# Substitutions in a nanobody against a Streptomyces STAS domain-containing protein

The target is a STAS domain-containing protein from Streptomyces.

Target sequence: MFEDSGVFCEIEVRRSGAMTVAVLRGELDLSAAHQVGPVLVRLVDGPGTDLVLDLRQVSFLDCGGIGMLCRVRNQALARQGRLRLVVDSPFLLRTLRVLGLEGPLGVMPGLDRDPARASAEASG

Starting nanobody, numbered sequentially along the chain: QVQLQESGGGLVQAGGSLRLSCVASGRLSSNYFMVWFRQAPGKERKFVAAISEDDTLYAESVKGRFTISRDNAKNTVHLQMNSLKPEDTAVYYCHSIDLTNLNDYWGKGTQVTVSS

All structures and binding outcomes are computed predictions, and none has been tested by experiment.

## V35D, A50Y, L57I and D104Q

In the starting binder, V35 packs against target C63, A50 grazes target C63 and L99, L57 rests on target V98 and L99, and D104 forms a salt bridge with target R71. The prediction for this variant is that binding is sharply down. No reliable pose emerges, so the starting design remains the current lead. A buried charge at 35 or crowding at 50 could be responsible, but the substitutions cannot be separated.

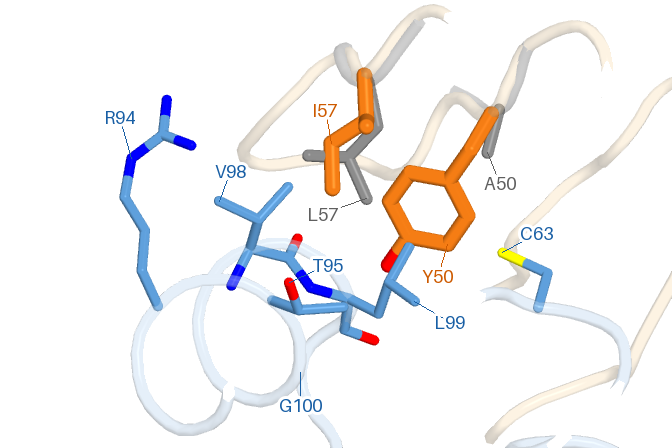
Binder L57I and A50Y, overlaid on the earlier pose near target C63, V98 and L99, with old side chains gray, new ones orange and target residues blue. Dashes in these pictures mark polar contacts in a single prediction; the text goes by what most predictions agree on, which may be fewer bonds.

## L57R and D104S

These substitutions replace the CDR2 leucine on target V98 and L99 and the CDR3 aspartate paired with target R71. Against the current lead, the variant loses heavily on predicted affinity. It has no dependable pose. Arginine probably suits the nonpolar patch poorly, and serine cannot form the salt bridge.

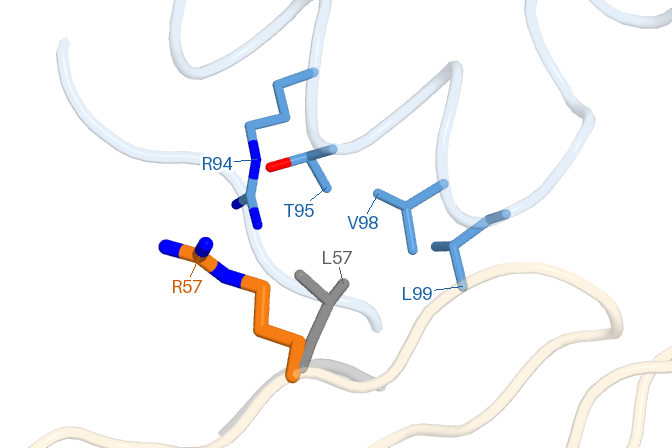
Binder L57R, overlaid on the earlier pose near target V98 and L99.

## S52G, T100S and D104Q

Binder S52 hydrogen-bonds to the backbone of target V98 and packs against target L99. T100 has no steady contact, and D104 pairs with target R71. The substitutions are predicted to make the nanobody a much better binder, and all three carry forward.

G52 only brushes target V98, and S100 stays free of the target. Q104 gives up the salt bridge to pack against target G67 and hydrogen-bond to its backbone. Its longer, neutral side chain may suit the helix surface that this glycine leaves open, although added flexibility at 52 could also contribute.

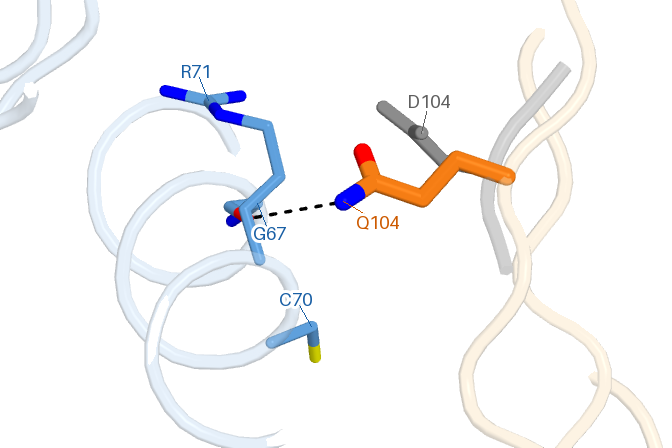
Binder D104Q beside target G67, C70 and R71.

## G52S, S100T, N103K and Q104D

This variant reverses the preceding substitutions and also replaces binder N103, which hydrogen-bonds to target N74. With these changes, the nanobody is expected to bind far worse than the current lead.

S52 and D104 regain their original contacts and T100 again makes none, while K103 loses the hydrogen bond and only skims target N74. The restored contacts apparently do not offset the losses at target G67 and N74.

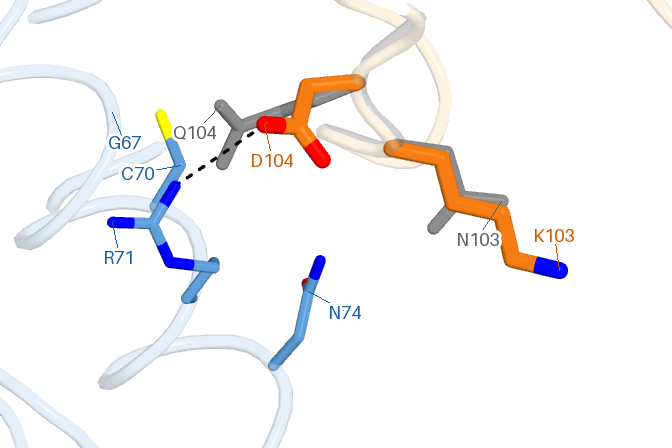
Binder Q104D and N103K beside target G67, R71 and N74.

## G52D, T56K, L99V and L102I

Binder G52 lightly touches target V98, as does T56, which also grazes target R94. Binder L99 packs against target L101. L102 lies on target C70, R73 and P104, with its backbone hydrogen-bonded to target N74. Predicted binding trails that of the current lead by a wide margin, and the variant finds no credible pose. Valine and isoleucine branch close to the backbone and may fail to reproduce the leucines' reach.

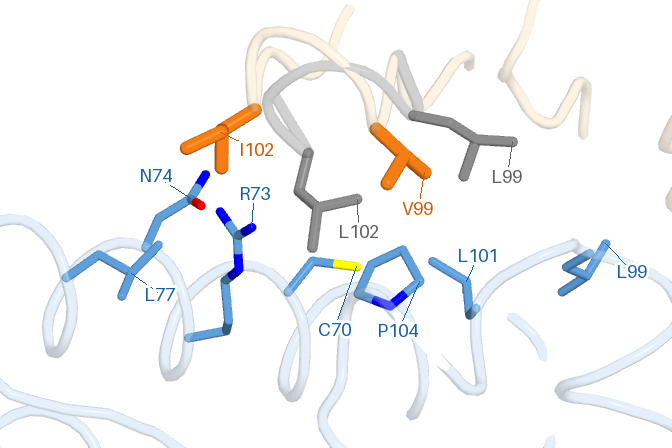
Binder L102I and L99V, overlaid on the earlier pose near target C70, R73, L101 and P104.

## D55A, I97W, L99F and L102I

In the current lead, D55 forms a salt bridge with target R94 and packs against target V98. In CDR3, I97 contacts target C70, L99 contacts target L101, and L102 sits among target C70, R73 and P104. The computed result is a steep drop in binding. The complex cannot be modelled reliably. Aromatic rings may overfill space suited to aliphatic side chains, and alanine also removes the charge pair.

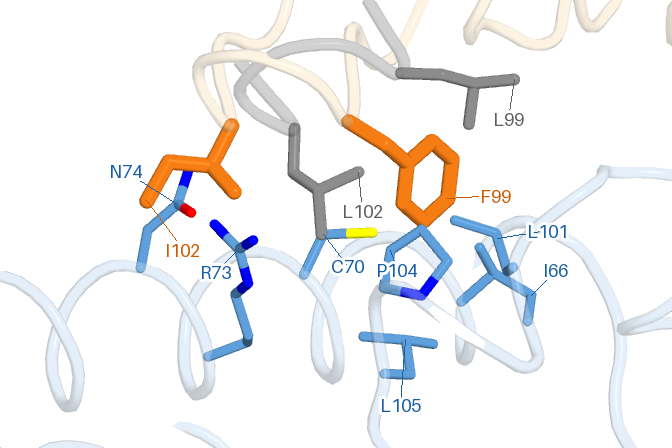
Binder L99F and L102I, overlaid on the earlier pose near target C70, L101 and P104.

## F33T, V35H, L57M and L102R

Binder F33 covers target L99 and L101, V35 meets target C63, L57 lies across target T95, V98 and L99, and L102 occupies its site by target C70. On predicted affinity, the variant loses to the current lead by a large margin. No trustworthy pose results, plausibly because polar or charged groups replace much of the nonpolar binding surface.

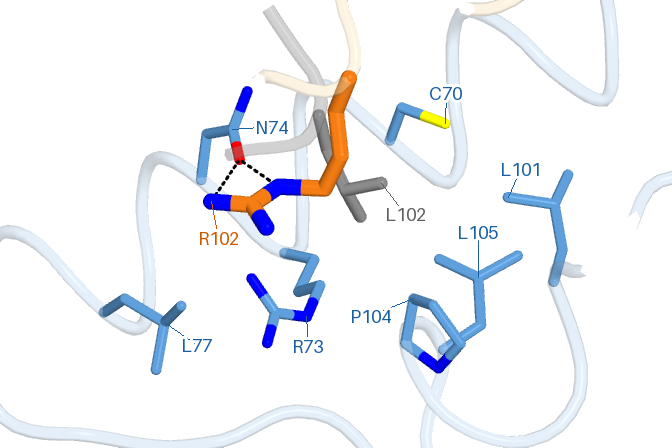
Binder L102R near target C70, R73 and P104.

## L57S, I97W, N101Y and L102D

Binder L57 contacts target T95, V98 and L99, while I97 and L102 both touch target C70. The backbones of N101 and L102 hydrogen-bond to target N74. This set is predicted to leave the nanobody a far poorer binder, without a well-defined pose. Aspartate could in principle pair with target R73, but any such benefit seems outweighed by lost leucine packing or added aromatic bulk.

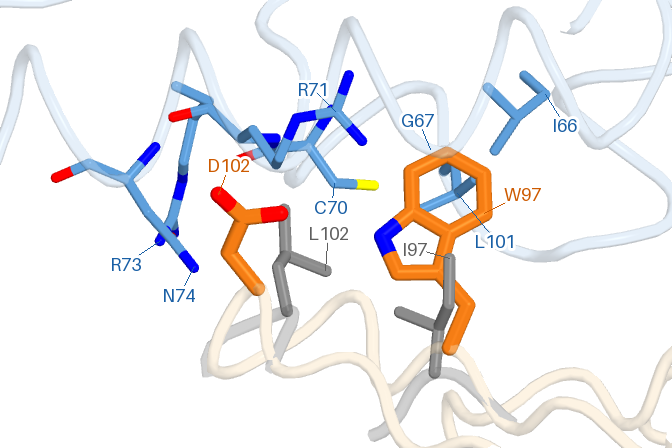
Binder I97W and L102D, overlaid on the earlier pose near target C70, R73 and N74.

## G52M, L57V and I97L

Binder G52 sits at the edge of target V98, L57 packs on the same patch, and I97 rests on target C70. If these substitutions are made, the model expects much weaker binding. The pose is no longer reliable. All the new side chains are hydrophobic, which suggests that size and shape matter as well as nonpolar character.

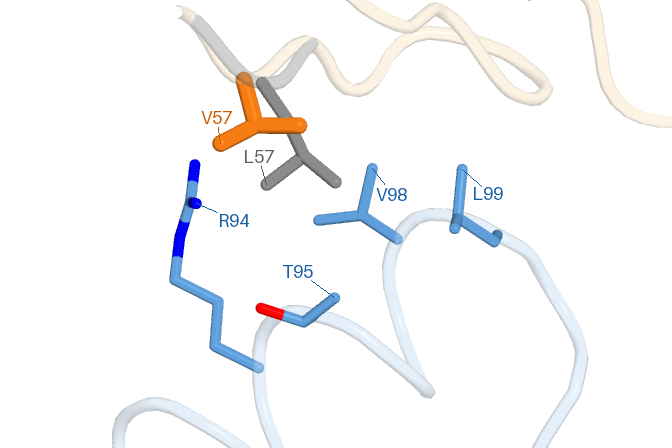
Binder L57V, overlaid on the earlier pose near target T95, V98 and L99.

## F33I and D54A

F33 in CDR1 packs against target L99 and L101, whereas D54 in CDR2 has no steady contact. Predicted binding surpasses that of the current lead, and both substitutions carry forward.

I33 keeps target L99 but loses L101, and A54 makes no steady contact. The contacts do not explain the gain, which might reflect an easier fit at 33 or the removal of charge from CDR2.

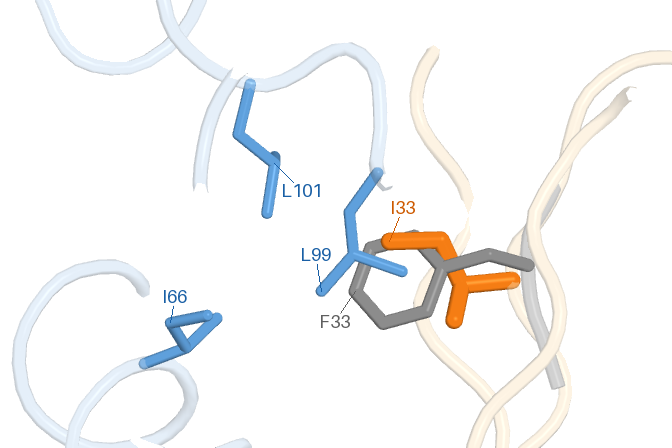
Binder F33I beside target I66, L99 and L101.

## T56I, L57D and N103R

Binder T56 brushes target V98, L57 packs against target V98 and L99, and N103 hydrogen-bonds to target N74. The prediction here is that binding falls sharply. No convincing pose is found. Placing a carboxylate against nonpolar side chains is probably costly, and arginine may not reproduce the short asparagine's hydrogen bond.

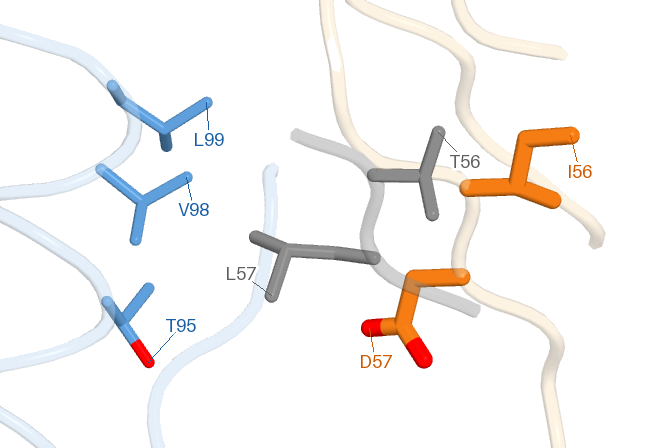
Binder L57D and T56I near target T95, V98 and L99.

## N31K, A54E and N101T

Binder N31 and A54 have no steady contacts, and N101 bonds to target N74 through its backbone. The variant roughly ties with the current lead on predicted affinity and is not adopted.

K31 and E54 stay clear of the target, and T101 keeps the backbone hydrogen bond. The tolerance likely arises because none of these side chains carries the interface.

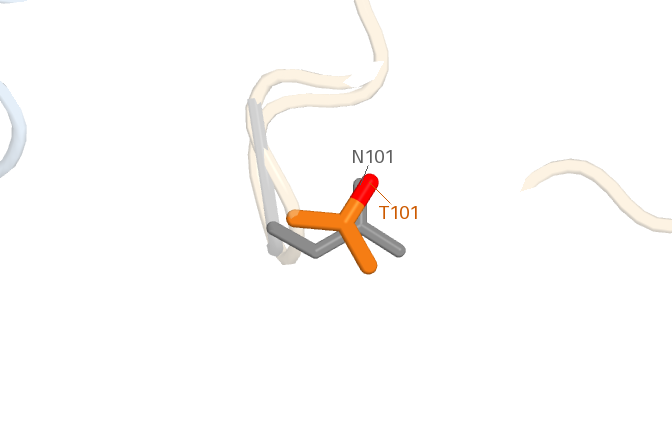
Binder N101T, with no target residue close enough to be drawn.

## L57K and L102T

Binder L57 rests on target V98 and L99. L102 now packs against target L105 as well as C70, R73 and P104. Replacing both is predicted to give a much poorer binder, and no stable placement on the target emerges. Charged lysine and small, polar threonine probably weaken the packing of CDR2 and CDR3 together.

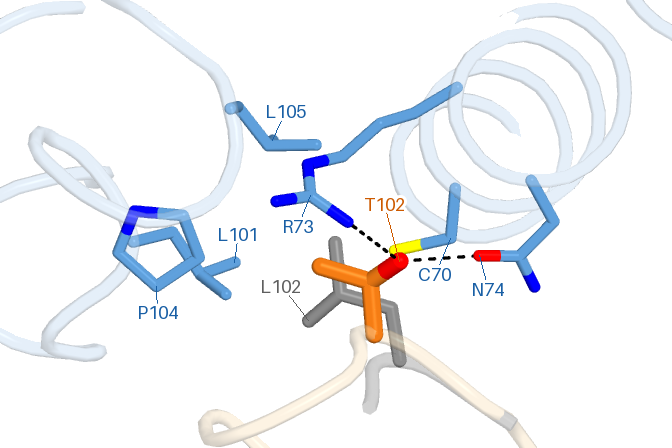
Binder L102T near target C70, R73, P104 and L105.

## L102I, N103L and Q104N

In this CDR3 stretch, L102 packs beside target C70, N103 hydrogen-bonds to target N74, and Q104 bonds to the backbone of target G67. With these substitutions, the nanobody is expected to bind far worse. Its pose is uncertain. Leucine cannot make a side-chain hydrogen bond, asparagine may fall short of target G67, and isoleucine changes the packing shape.

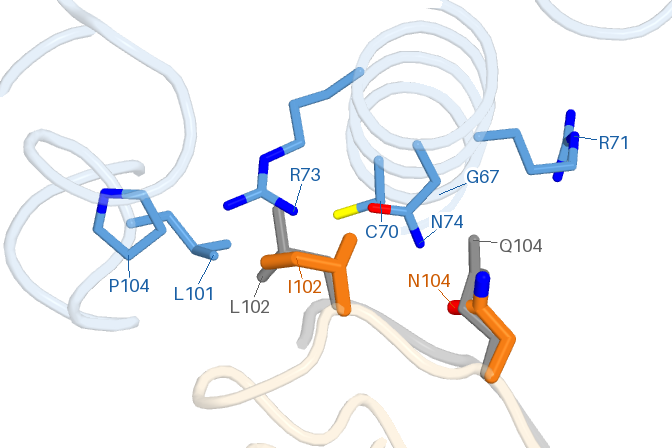
Binder L102I and Q104N, overlaid on the earlier pose near target G67, C70 and R73.

## I33R and D55L

Binder I33 packs against target L99, and D55 against target V98. Modelled binding trails that of the current lead, which is retained.

R33 still packs against target L99 and adds a hydrogen bond to its backbone, while L55 keeps the contact with target V98. Elsewhere, binder I97 loses target C70. The new bond may not repay the cost of a charge beside nonpolar residues or of a shift in CDR3 packing.

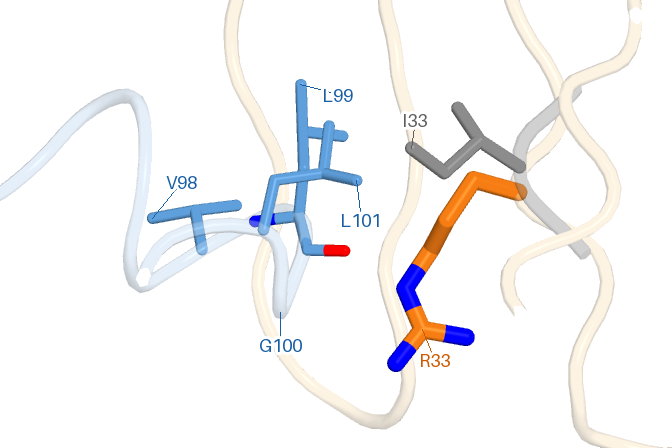
Binder I33R beside target V98, L99, G100 and L101.

## A50G, L57W and L102V

Binder A50 lightly touches target C63 and L99, L57 covers target V98 and L99, and L102 spans target C70, R73, P104 and L105. The computed outcome is that binding is down substantially, with no dependable pose. Tryptophan may be too large for one leucine site and valine too short for the other.

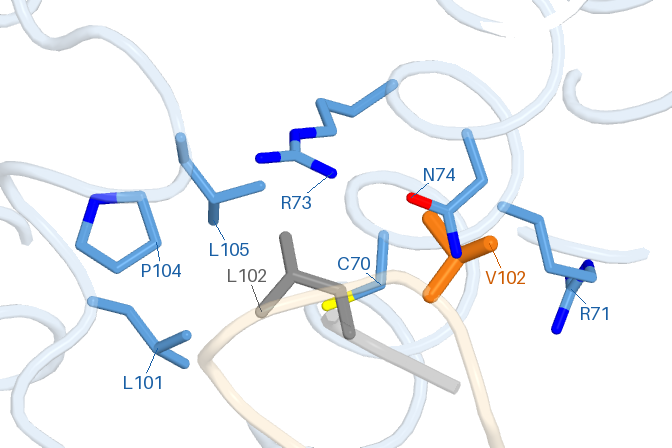
Binder L102V, overlaid on the earlier pose near target C70, R73, P104 and L105.

## L28I, Y32D, E53V and D55G

Binder L28 and Y32 in CDR1 and E53 in CDR2 have no steady contacts, while D55 packs against target V98. Against the current lead, the variant wins on predicted affinity, and all four substitutions are kept.

I28 and D32 remain free of the target, and G55 only grazes target V98. However, V53 and the unchanged A54 now form backbone-to-backbone hydrogen bonds with target V98, and A54 also packs against it. Glycine's flexibility and the removal of acidic side chains may let CDR2 settle closer, though no substitution is isolated.

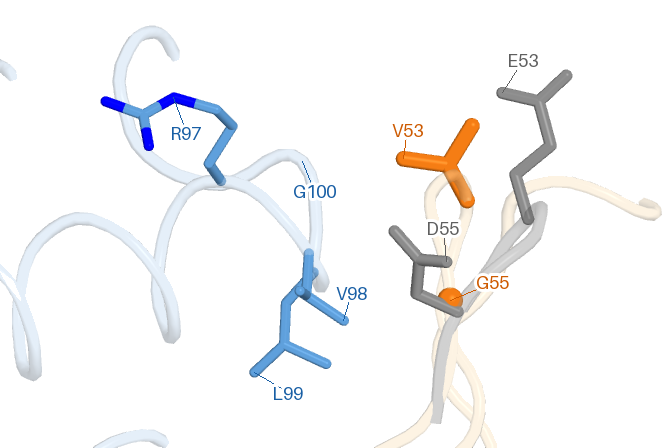
Binder E53V and D55G beside target R97, V98, L99 and G100.

## Overall best design

This last variant is the best overall, with a confidently modelled interface and far stronger predicted binding than the starting nanobody. It carries L28I, Y32D, F33I, S52G, E53V, D54A, D55G, T100S and D104Q.

Final sequence: QVQLQESGGGLVQAGGSLRLSCVASGRISSNDIMVWFRQAPGKERKFVAAIGVAGTLYAESVKGRFTISRDNAKNTVHLQMNSLKPEDTAVYYCHSIDLSNLNQYWGKGTQVTVSS

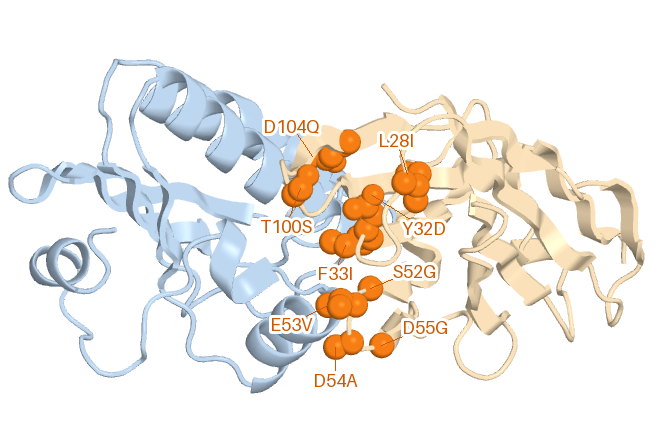
The final complex, with the target pale blue, the binder pale orange and side chains that differ from the start as orange spheres.

## What the predictions favor

The predictions favor leucine at binder 57, against target T95, V98 and L99, and at 102, against target C70, R73 and P104. Every variant without a reliable pose replaces at least one of these, although neither is ever changed alone.

Around them, the best design uses aliphatic side chains: I33 and L99 on target L101, I33 also on target L99, V35 on target C63, and I97 on target C70. The untested framework residues F37, R45 and F47 cover target L30 and D62 through G64.

The favored polar contacts come from neutral amides, with binder N103 bonding to target N74 and Q104 to the backbone of target G67. In CDR2, glycines at 52 and 55 flank small nonpolar residues whose backbones pair with target V98. Positions 31 and 101 appear tolerant of other side chains.

The predictions argue against charges on the nonpolar patches, aromatic bulk at 97, and even conservative replacement of L57 or L102. An added salt bridge or hydrogen bond does not by itself ensure better predicted binding.